# Side-chain recognition in a minibinder against the major head protein

The target is the major head protein.

Target sequence: MKVTYREFGSGINVVSNEHFVAIPYHVDFSKVTEIAYGEVKVVKAGTPMAKNGIKATVTEGKSNAIGILMHDVYDDNPNTSLIVHGFVDKTKAEKNTGETYDEATLAALPMIQLL

Starting binder: SREEFLRPWREIPPKYYDYIADIIEGILANEPSPEKAELVRRAIEALRRGDLEEQYEYMYRYGFN

Folding the sequences together gives this model.
Amino acid sequence: MKVTYREFGSGINVVSNEHFVAIPYHVDFSKVTEIAYGEVKVVKAGTPMAKNGIKATVTEGKSNAIGILMHDVYDDNPNTSLIVHGFVDKTKAEKNTGETYDEATLAALPMIQLL
Amino acid sequence: SREEFLRPWREIPPKYYDYIADIIEGILANEPSPEKAELVRRAIEALRRGDLEEQYEYMYRYGFN
Repeated sequence: MKVTYREFGSGINVVSNEHFVAIPYHVDFSKVTEIAYGEVKVVKAGTPMAKNGIKATVTEGKSNAIGILMHDVYDDNPNTSLIVHGFVDKTKAEKNTGETYDEATLAALPMIQLL
Repeated sequence: SREEFLRPWREIPPKYYDYIADIIEGILANEPSPEKAELVRRAIEALRRGDLEEQYEYMYRYGFN
């Protein structure tokens, strides 16, 4: 069982503590435009994600988010862990994504608390 | 490890196991390997019954451990 609170190197992990449940998740990069470096696409840790591997969206006040990315995910390795229950470091996640969490997104994620 | 996987699940009230199982089932449609998809399906069935140890065993074979 791979469980670690701390990652080596530049890896960002947005969990606030070791109490979390994550599931296997595959990121679909077909719609991703953000570049980490060179031609490498990235989806940032802290991003709320939808069922089909894409970033969650809010439509008419409702989010389709199912979980939050635990780590930055690069297009050469799209398999990752998605947080579905636990405690997310709000400041760290918002700094990493450059976005804030709106009420609709939080309502879609009842088993995740932002700390 | 086995215990590191199981401990957080034991802290979740069992009434939420179906909620999380539904999430996993929803993303399972994107798994291209039939063999891996079957392992995850078995893990989901175990989770819905509250059999966390059986869930762990299938997830371990899947490669999520």

All structures and binding effects described here are computed predictions, and none has been measured.

## Round 1: Y19M

Y19M, in helix 2, ranks lower than the starting design, which remains the template. Binder Tyr19 rests against target Pro110 and Met111, whereas the methionine variant cannot be placed reliably. The flat ring may help steady this arrangement.

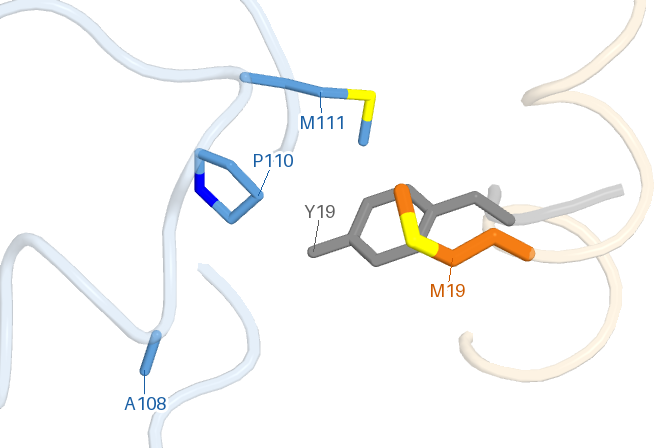
Y19M beside target Ala108, Pro110 and Met111, with the old side chain gray, the new one orange and target residues blue. The close-ups each come from a single predicted structure, whose polar contacts are dashed; the description keeps to bonds found in a majority of the models.

## Round 2: N30E and F64W

Together, N30E and F64W bring a predicted loss. Asn30, in helix 2, hydrogen-bonds to the backbone of target Lys51, and binder loop residue Phe64 covers target Ala22, Ile23 and Pro24. The variant has no dependable pose, and neither mutation can be blamed alone.

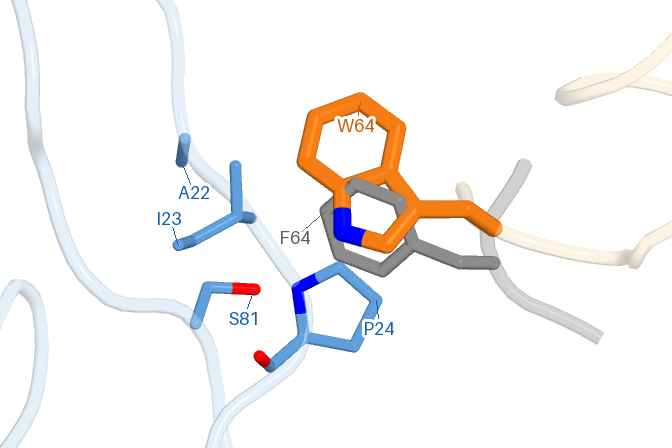
F64W near target Ala22, Ile23, Pro24 and Ser81.

## Round 3: Y16F and N65S

The predicted effect of Y16F with N65S is negative. Tyr16, in helix 2, lies against target Met111, while the binder's terminal Asn65 grazes target Lys2. The mutations remove a hydroxyl and shorten a polar side chain, but the resulting pose is too uncertain to explain the loss.

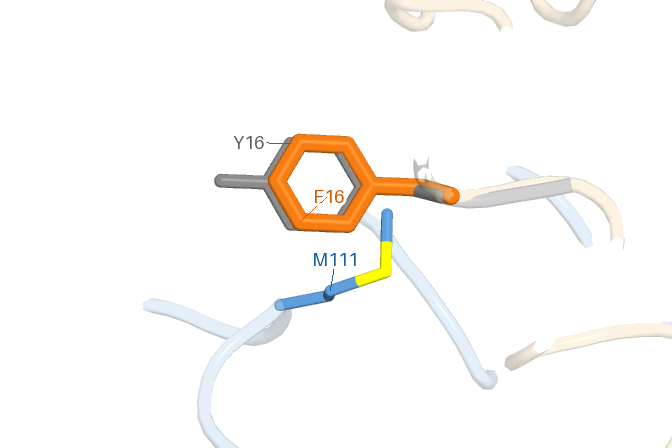
Y16F beside target Met111.

## Round 4: I23V

I23V, in helix 2, gives a large predicted gain and becomes the template. Binder Ile23 touches target Ile66 and Val84; valine, one carbon smaller, nestles among target Ile23, Tyr25, Lys51 and Ile66. Its size may allow the accompanying shift in pose.

Binder Arg7 and Pro8 now reach target His19, while binder Glu4 approaches the similarly charged target Glu18. Binder Tyr19 leaves target Pro110 and Met111, and binder Ile20 also leaves Met111.

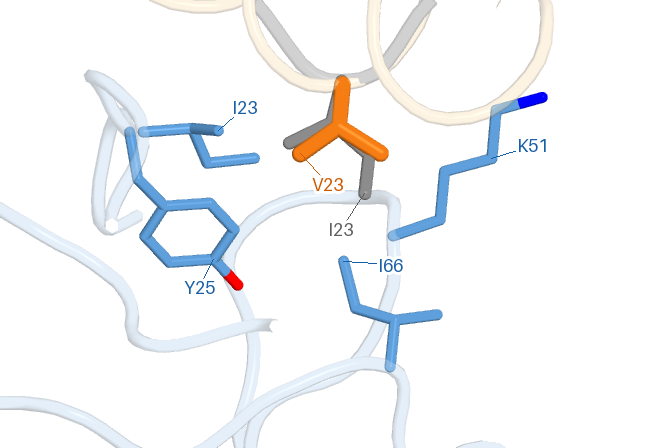
I23V among target Ile23, Tyr25, Lys51 and Ile66, with the old binder overlaid on the new pose.

## Round 5: I12M and Y19W

Combining I12M and Y19W ranks far lower. In the template, loop residue Ile12 fits against target Val21, His85 and Met111, and binder Tyr19 meets target Ile66. Longer or bulkier replacements may fit poorly, although no reliable pose is available to show this.

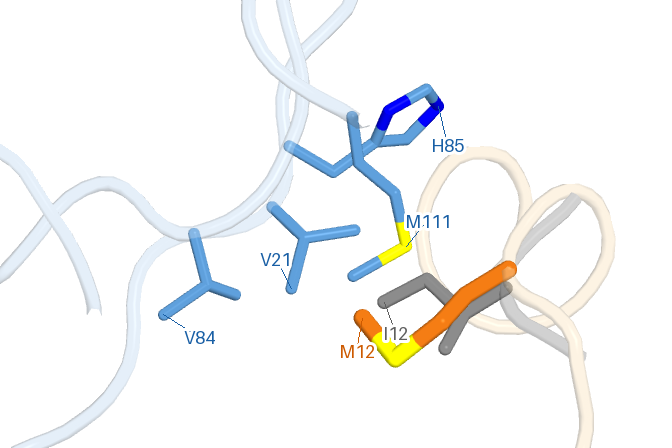
I12M overlaid on the template's pose, near target Val21, Val84, His85 and Met111.

## Round 6: I27T

Predicted binding is weaker with I27T, in helix 2. Isoleucine spans target Pro24, Tyr25 and His26; the smaller, polar threonine keeps only Tyr25. The pose shifts, returning binder Tyr19 and Ile20 to target Met111 and drawing binder Arg7 and Pro8 off target His19. This partial reversal of round 4 may explain the loss.

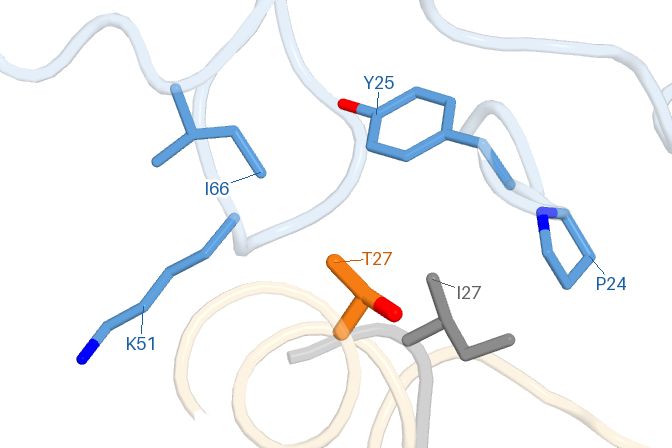
I27T near target Pro24, Tyr25, Lys51 and Ile66, with the old binder overlaid on the new pose.

## Round 7: I12Q and I20L

I12Q with I20L produces a large predicted loss. Binder Ile12 occupies a largely nonpolar patch, and Ile20, in helix 2, touches target Ile23. A polar amide may suit that patch poorly, but the variant's placement is uncertain and the effects are not separated.

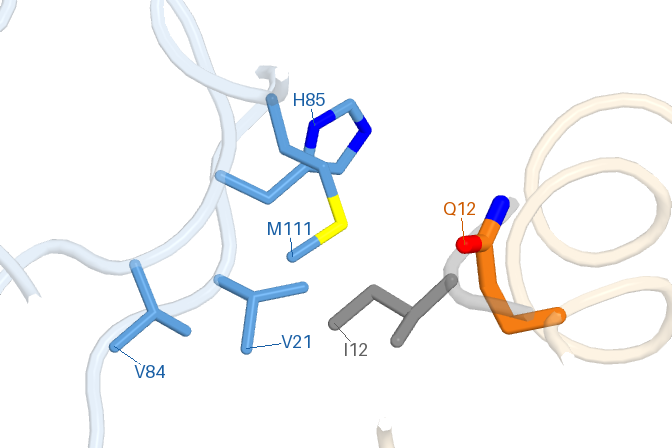
I12Q overlaid on the template's pose, near target Val21, Val84, His85 and Met111.

## Round 8: Y19M

Y19M now ranks higher and is carried forward. Both side chains touch target Ile66, and binder Asp22 loses its salt bridge to target Lys51, so the contacts do not explain the gain. The contrast with round 1 suggests that flexible methionine suits the Ile66 site better than the earlier one beside target Pro110.

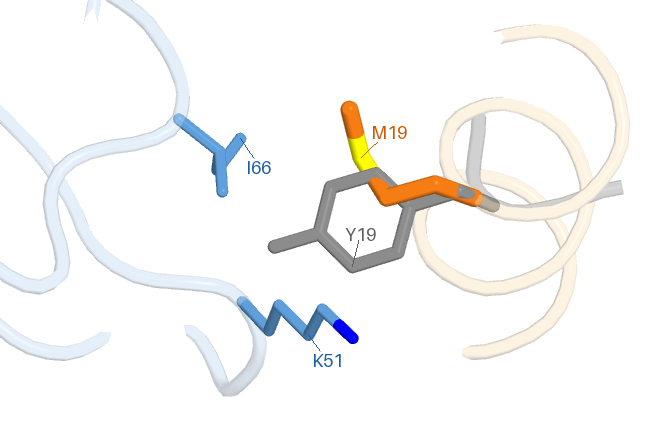
Y19M beside target Lys51 and Ile66.

## Round 9: E4R and I27T

E4R with I27T has a positive predicted effect, and both enter the template. In helix 1, Arg4 replaces an acid close to target Glu18, hydrogen-bonds to the backbone of target Glu18 and Phe20, and leans on Phe20. Binder Thr27 keeps target Pro24 and Tyr25 but gives up His26. Since I27T alone ranks lower in round 6, relief of charge repulsion plausibly contributes, though the template has also changed.

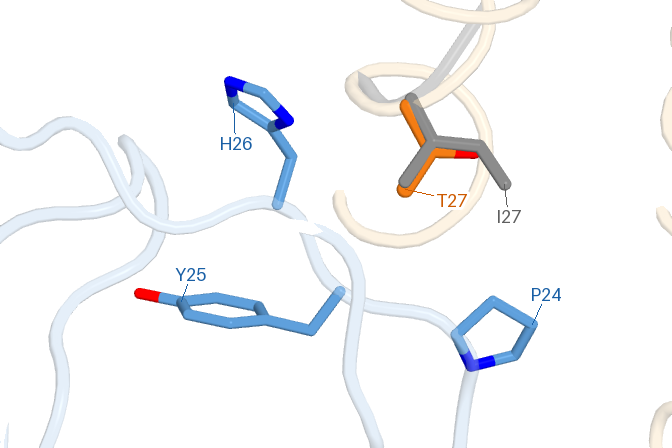
I27T beside target Pro24, Tyr25 and His26.

## Round 10: Q55M

With Q55M, in helix 4, predicted binding is far weaker. Neither side chain touches the target consistently, yet binder Met19 loses target Lys51 and Ile66, and binder Val23 also loses Lys51. The effect appears indirect, and its cause is unclear.

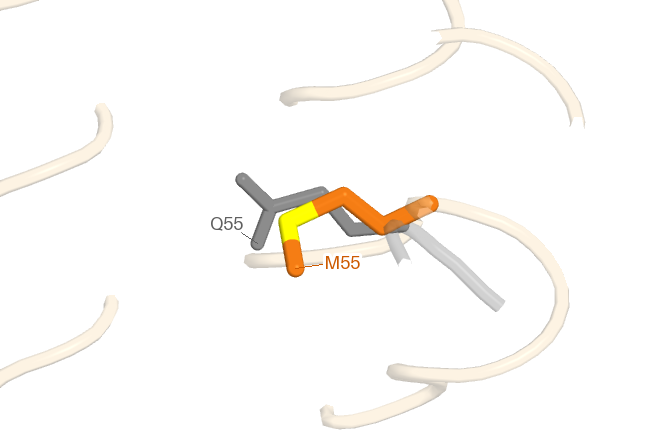
Q55M, with no target residue close enough to draw.

## Round 11: I24M and M59Q

I24M with M59Q ranks about level, and the template stays. In helix 2, Met24 preserves isoleucine's contacts with target Ile23 and Pro24. In helix 4, Met59 presses on target Pro24, which glutamine only brushes. Binder Asp22 regains its salt bridge to target Lys51, perhaps offsetting lost packing.

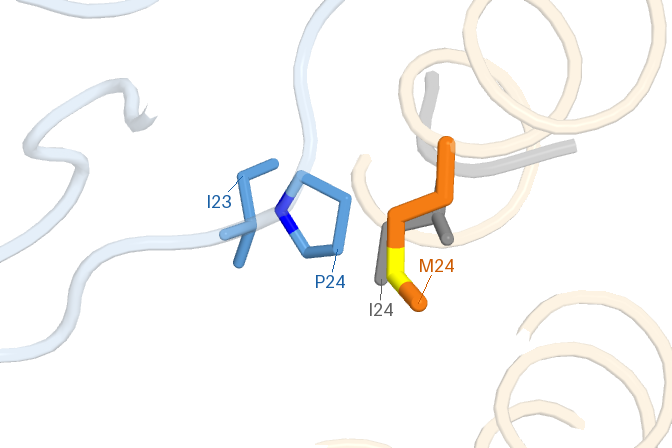
I24M beside target Ile23 and Pro24.

## Round 12: R4A

R4A leaves predicted binding essentially unchanged and is not adopted. Alanine gives up arginine's contacts with target Glu18 and Phe20 at no evident cost. Any benefit at binder position 4 therefore seems to come from removing the acid.

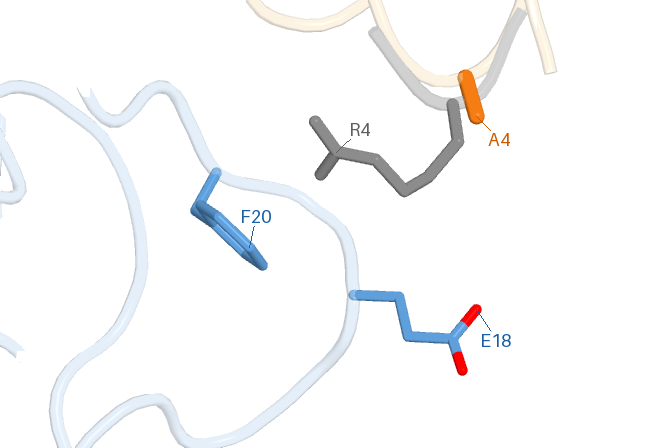
R4A near target Glu18 and Phe20.

## Round 13: I20L and V40L

A predicted gain follows I20L with V40L, and both are kept. Binder residue 20 moves from target Ile23 to Val84, while Leu40, in helix 3, just reaches target Pro24, where valine has no lasting contact. Binder Thr27 trades packing against target Tyr25 for hydrogen bonds to the backbone of target Tyr25 and His26, plus contact with Asn79. The leucines may together seat helix 2 better along this strand.

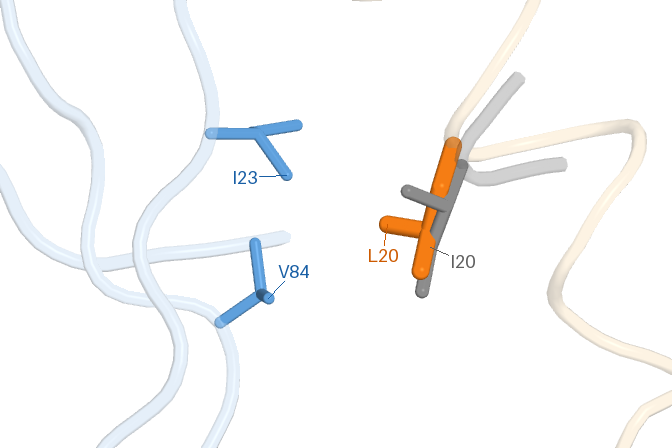
I20L near target Ile23 and Val84.

## Round 14: P8M and G26Y

The variant with P8M and G26Y ranks lower. Pro8, in helix 1, contacts target His19, Phe20 and Val21; methionine misses Val21, and binder Arg7 leaves His19. In helix 2, Gly26 skims target His26, whereas tyrosine reaches target Asn52. Looser packing of helix 1 is a possible cause, but either mutation could be responsible.

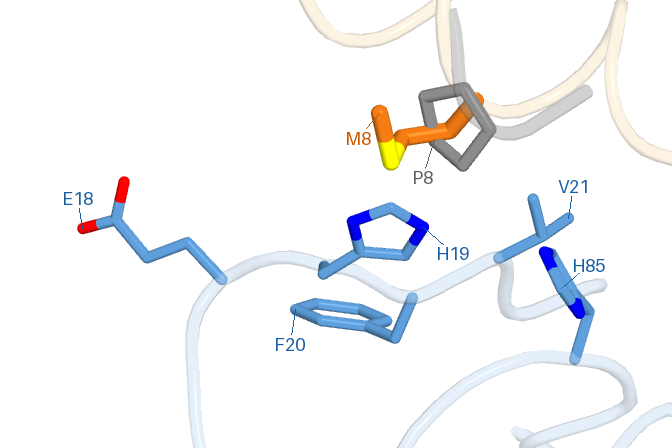
P8M near target Glu18, His19, Phe20, Val21 and His85.

## Round 15: V23I

The predicted effect of V23I is roughly neutral, so valine stays. Isoleucine meets the same target residues, Ile23, Tyr25, Lys51 and Ile66, although binder Met19 leaves Ile66 and binder Asn30 loses its hydrogen bond to target His26. Valine's large advantage in round 4 evidently depends on the surrounding sequence.

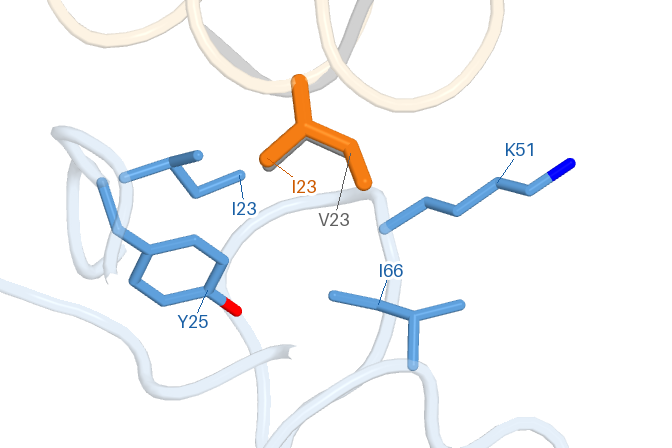
V23I among target Ile23, Tyr25, Lys51 and Ile66.

## Round 16: V23I and T27I

Pairing V23I with T27I gives a large predicted loss. The pose shifts, and binder residue 23 returns to target Ile66 and Val84. Binder Ile27, lacking a hydroxyl, forfeits threonine's hydrogen bonds and touches target Ile23 instead.

Because V23I alone is neutral, T27I is implicated in this background. Yet Ile27 serves well beside Val23 in round 4, suggesting that isoleucines at both positions, a helical turn apart, crowd the preferred pose.

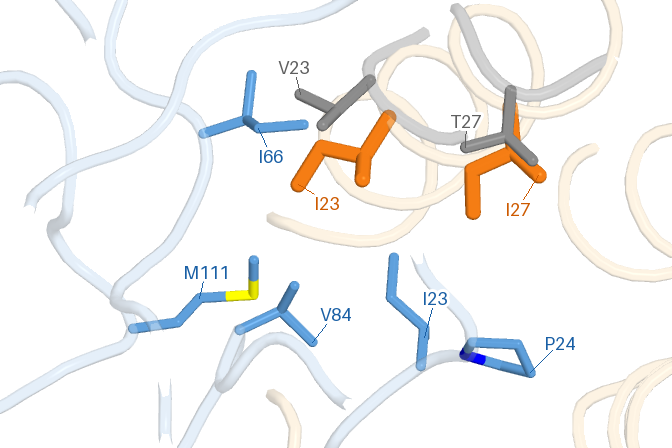
V23I and T27I near target Ile23, Pro24, Ile66, Val84 and Met111, with the old binder overlaid on the new pose.

## Round 17: N30Y and M59V

N30Y with M59V weakens predicted binding. Binder Tyr30 still touches target His26 but lacks Asn30's hydrogen bonds to target His26 and Asn79, and the shorter Val59 no longer reaches target Pro24. Binder Thr27 also loses its bonds to the target backbone. Both polar and nonpolar losses may contribute.

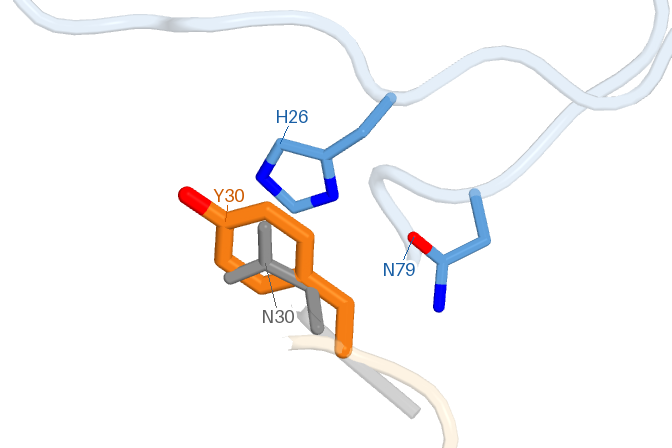
N30Y beside target His26 and Asn79.

## Round 18: L40M

L40M ranks about the same, leaving the template unchanged. Methionine sits more fully against target Pro24 than leucine does, but binder Thr27 exchanges its hydrogen bonds to target Tyr25 and His26 for packing. These changes may cancel.

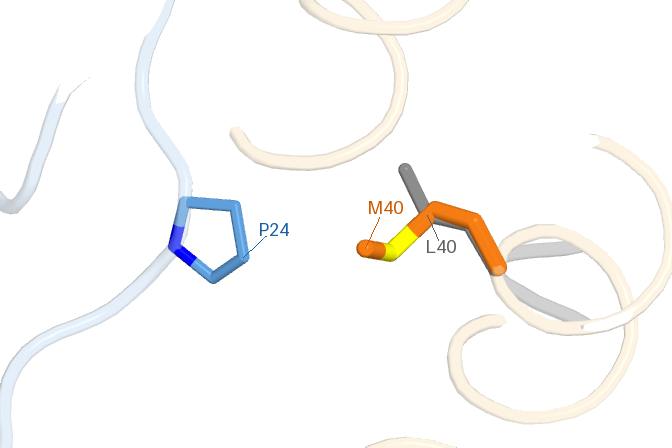
L40M beside target Pro24.

## The final design and what the target wants

The best design is the template from round 13, which ranks far higher than the start and carries E4R, Y19M, I20L, I23V, I27T and V40L.

Final binder: SRERFLRPWREIPPKYYDMLADVIEGTLANEPSPEKAELLRRAIEALRRGDLEEQYEYMYRYGFN

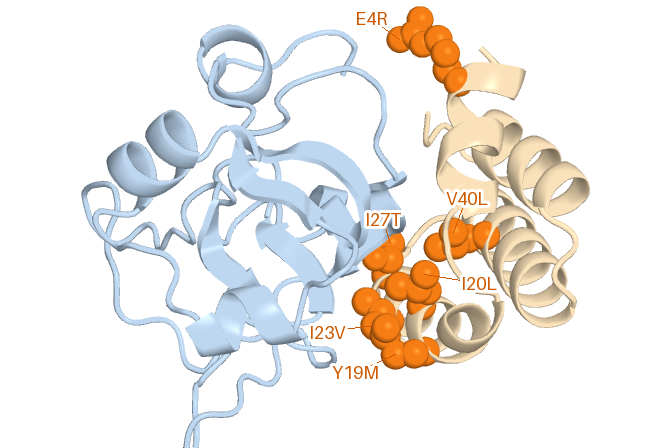
The final complex, with the target pale blue, the binder pale orange and side chains that differ from the start as orange spheres.

The predictions favor a nonpolar face on helix 2, where binder Met19, Leu20, Val23 and Ile24 cover target Ile23, Pro24, Tyr25, Lys51, Ile66 and Val84. Size appears to matter: position 23 accepts isoleucine alongside Thr27, but isoleucine at both is disfavored. Beside this face, small polar side chains suit the final pose, with binder Thr27 and Asn30 hydrogen-bonding around target Tyr25, His26 and Asn79.

The favored designs also keep binder Pro8, Trp9 and Ile12 against target Val21, binder Glu11 bonded to target histidines, binder Tyr16 on target Met111, and binder Met59 and Phe64 on target Pro24. None of these positions is tested alone, so their requirements are less certain.

At binder position 4, the predictions argue against an acid near target Glu18. Arginine forms a salt bridge there in the final model, though alanine ranks similarly in round 12. They also disfavor methionine in place of binder Gln55, even though that position makes no steady contact with the target.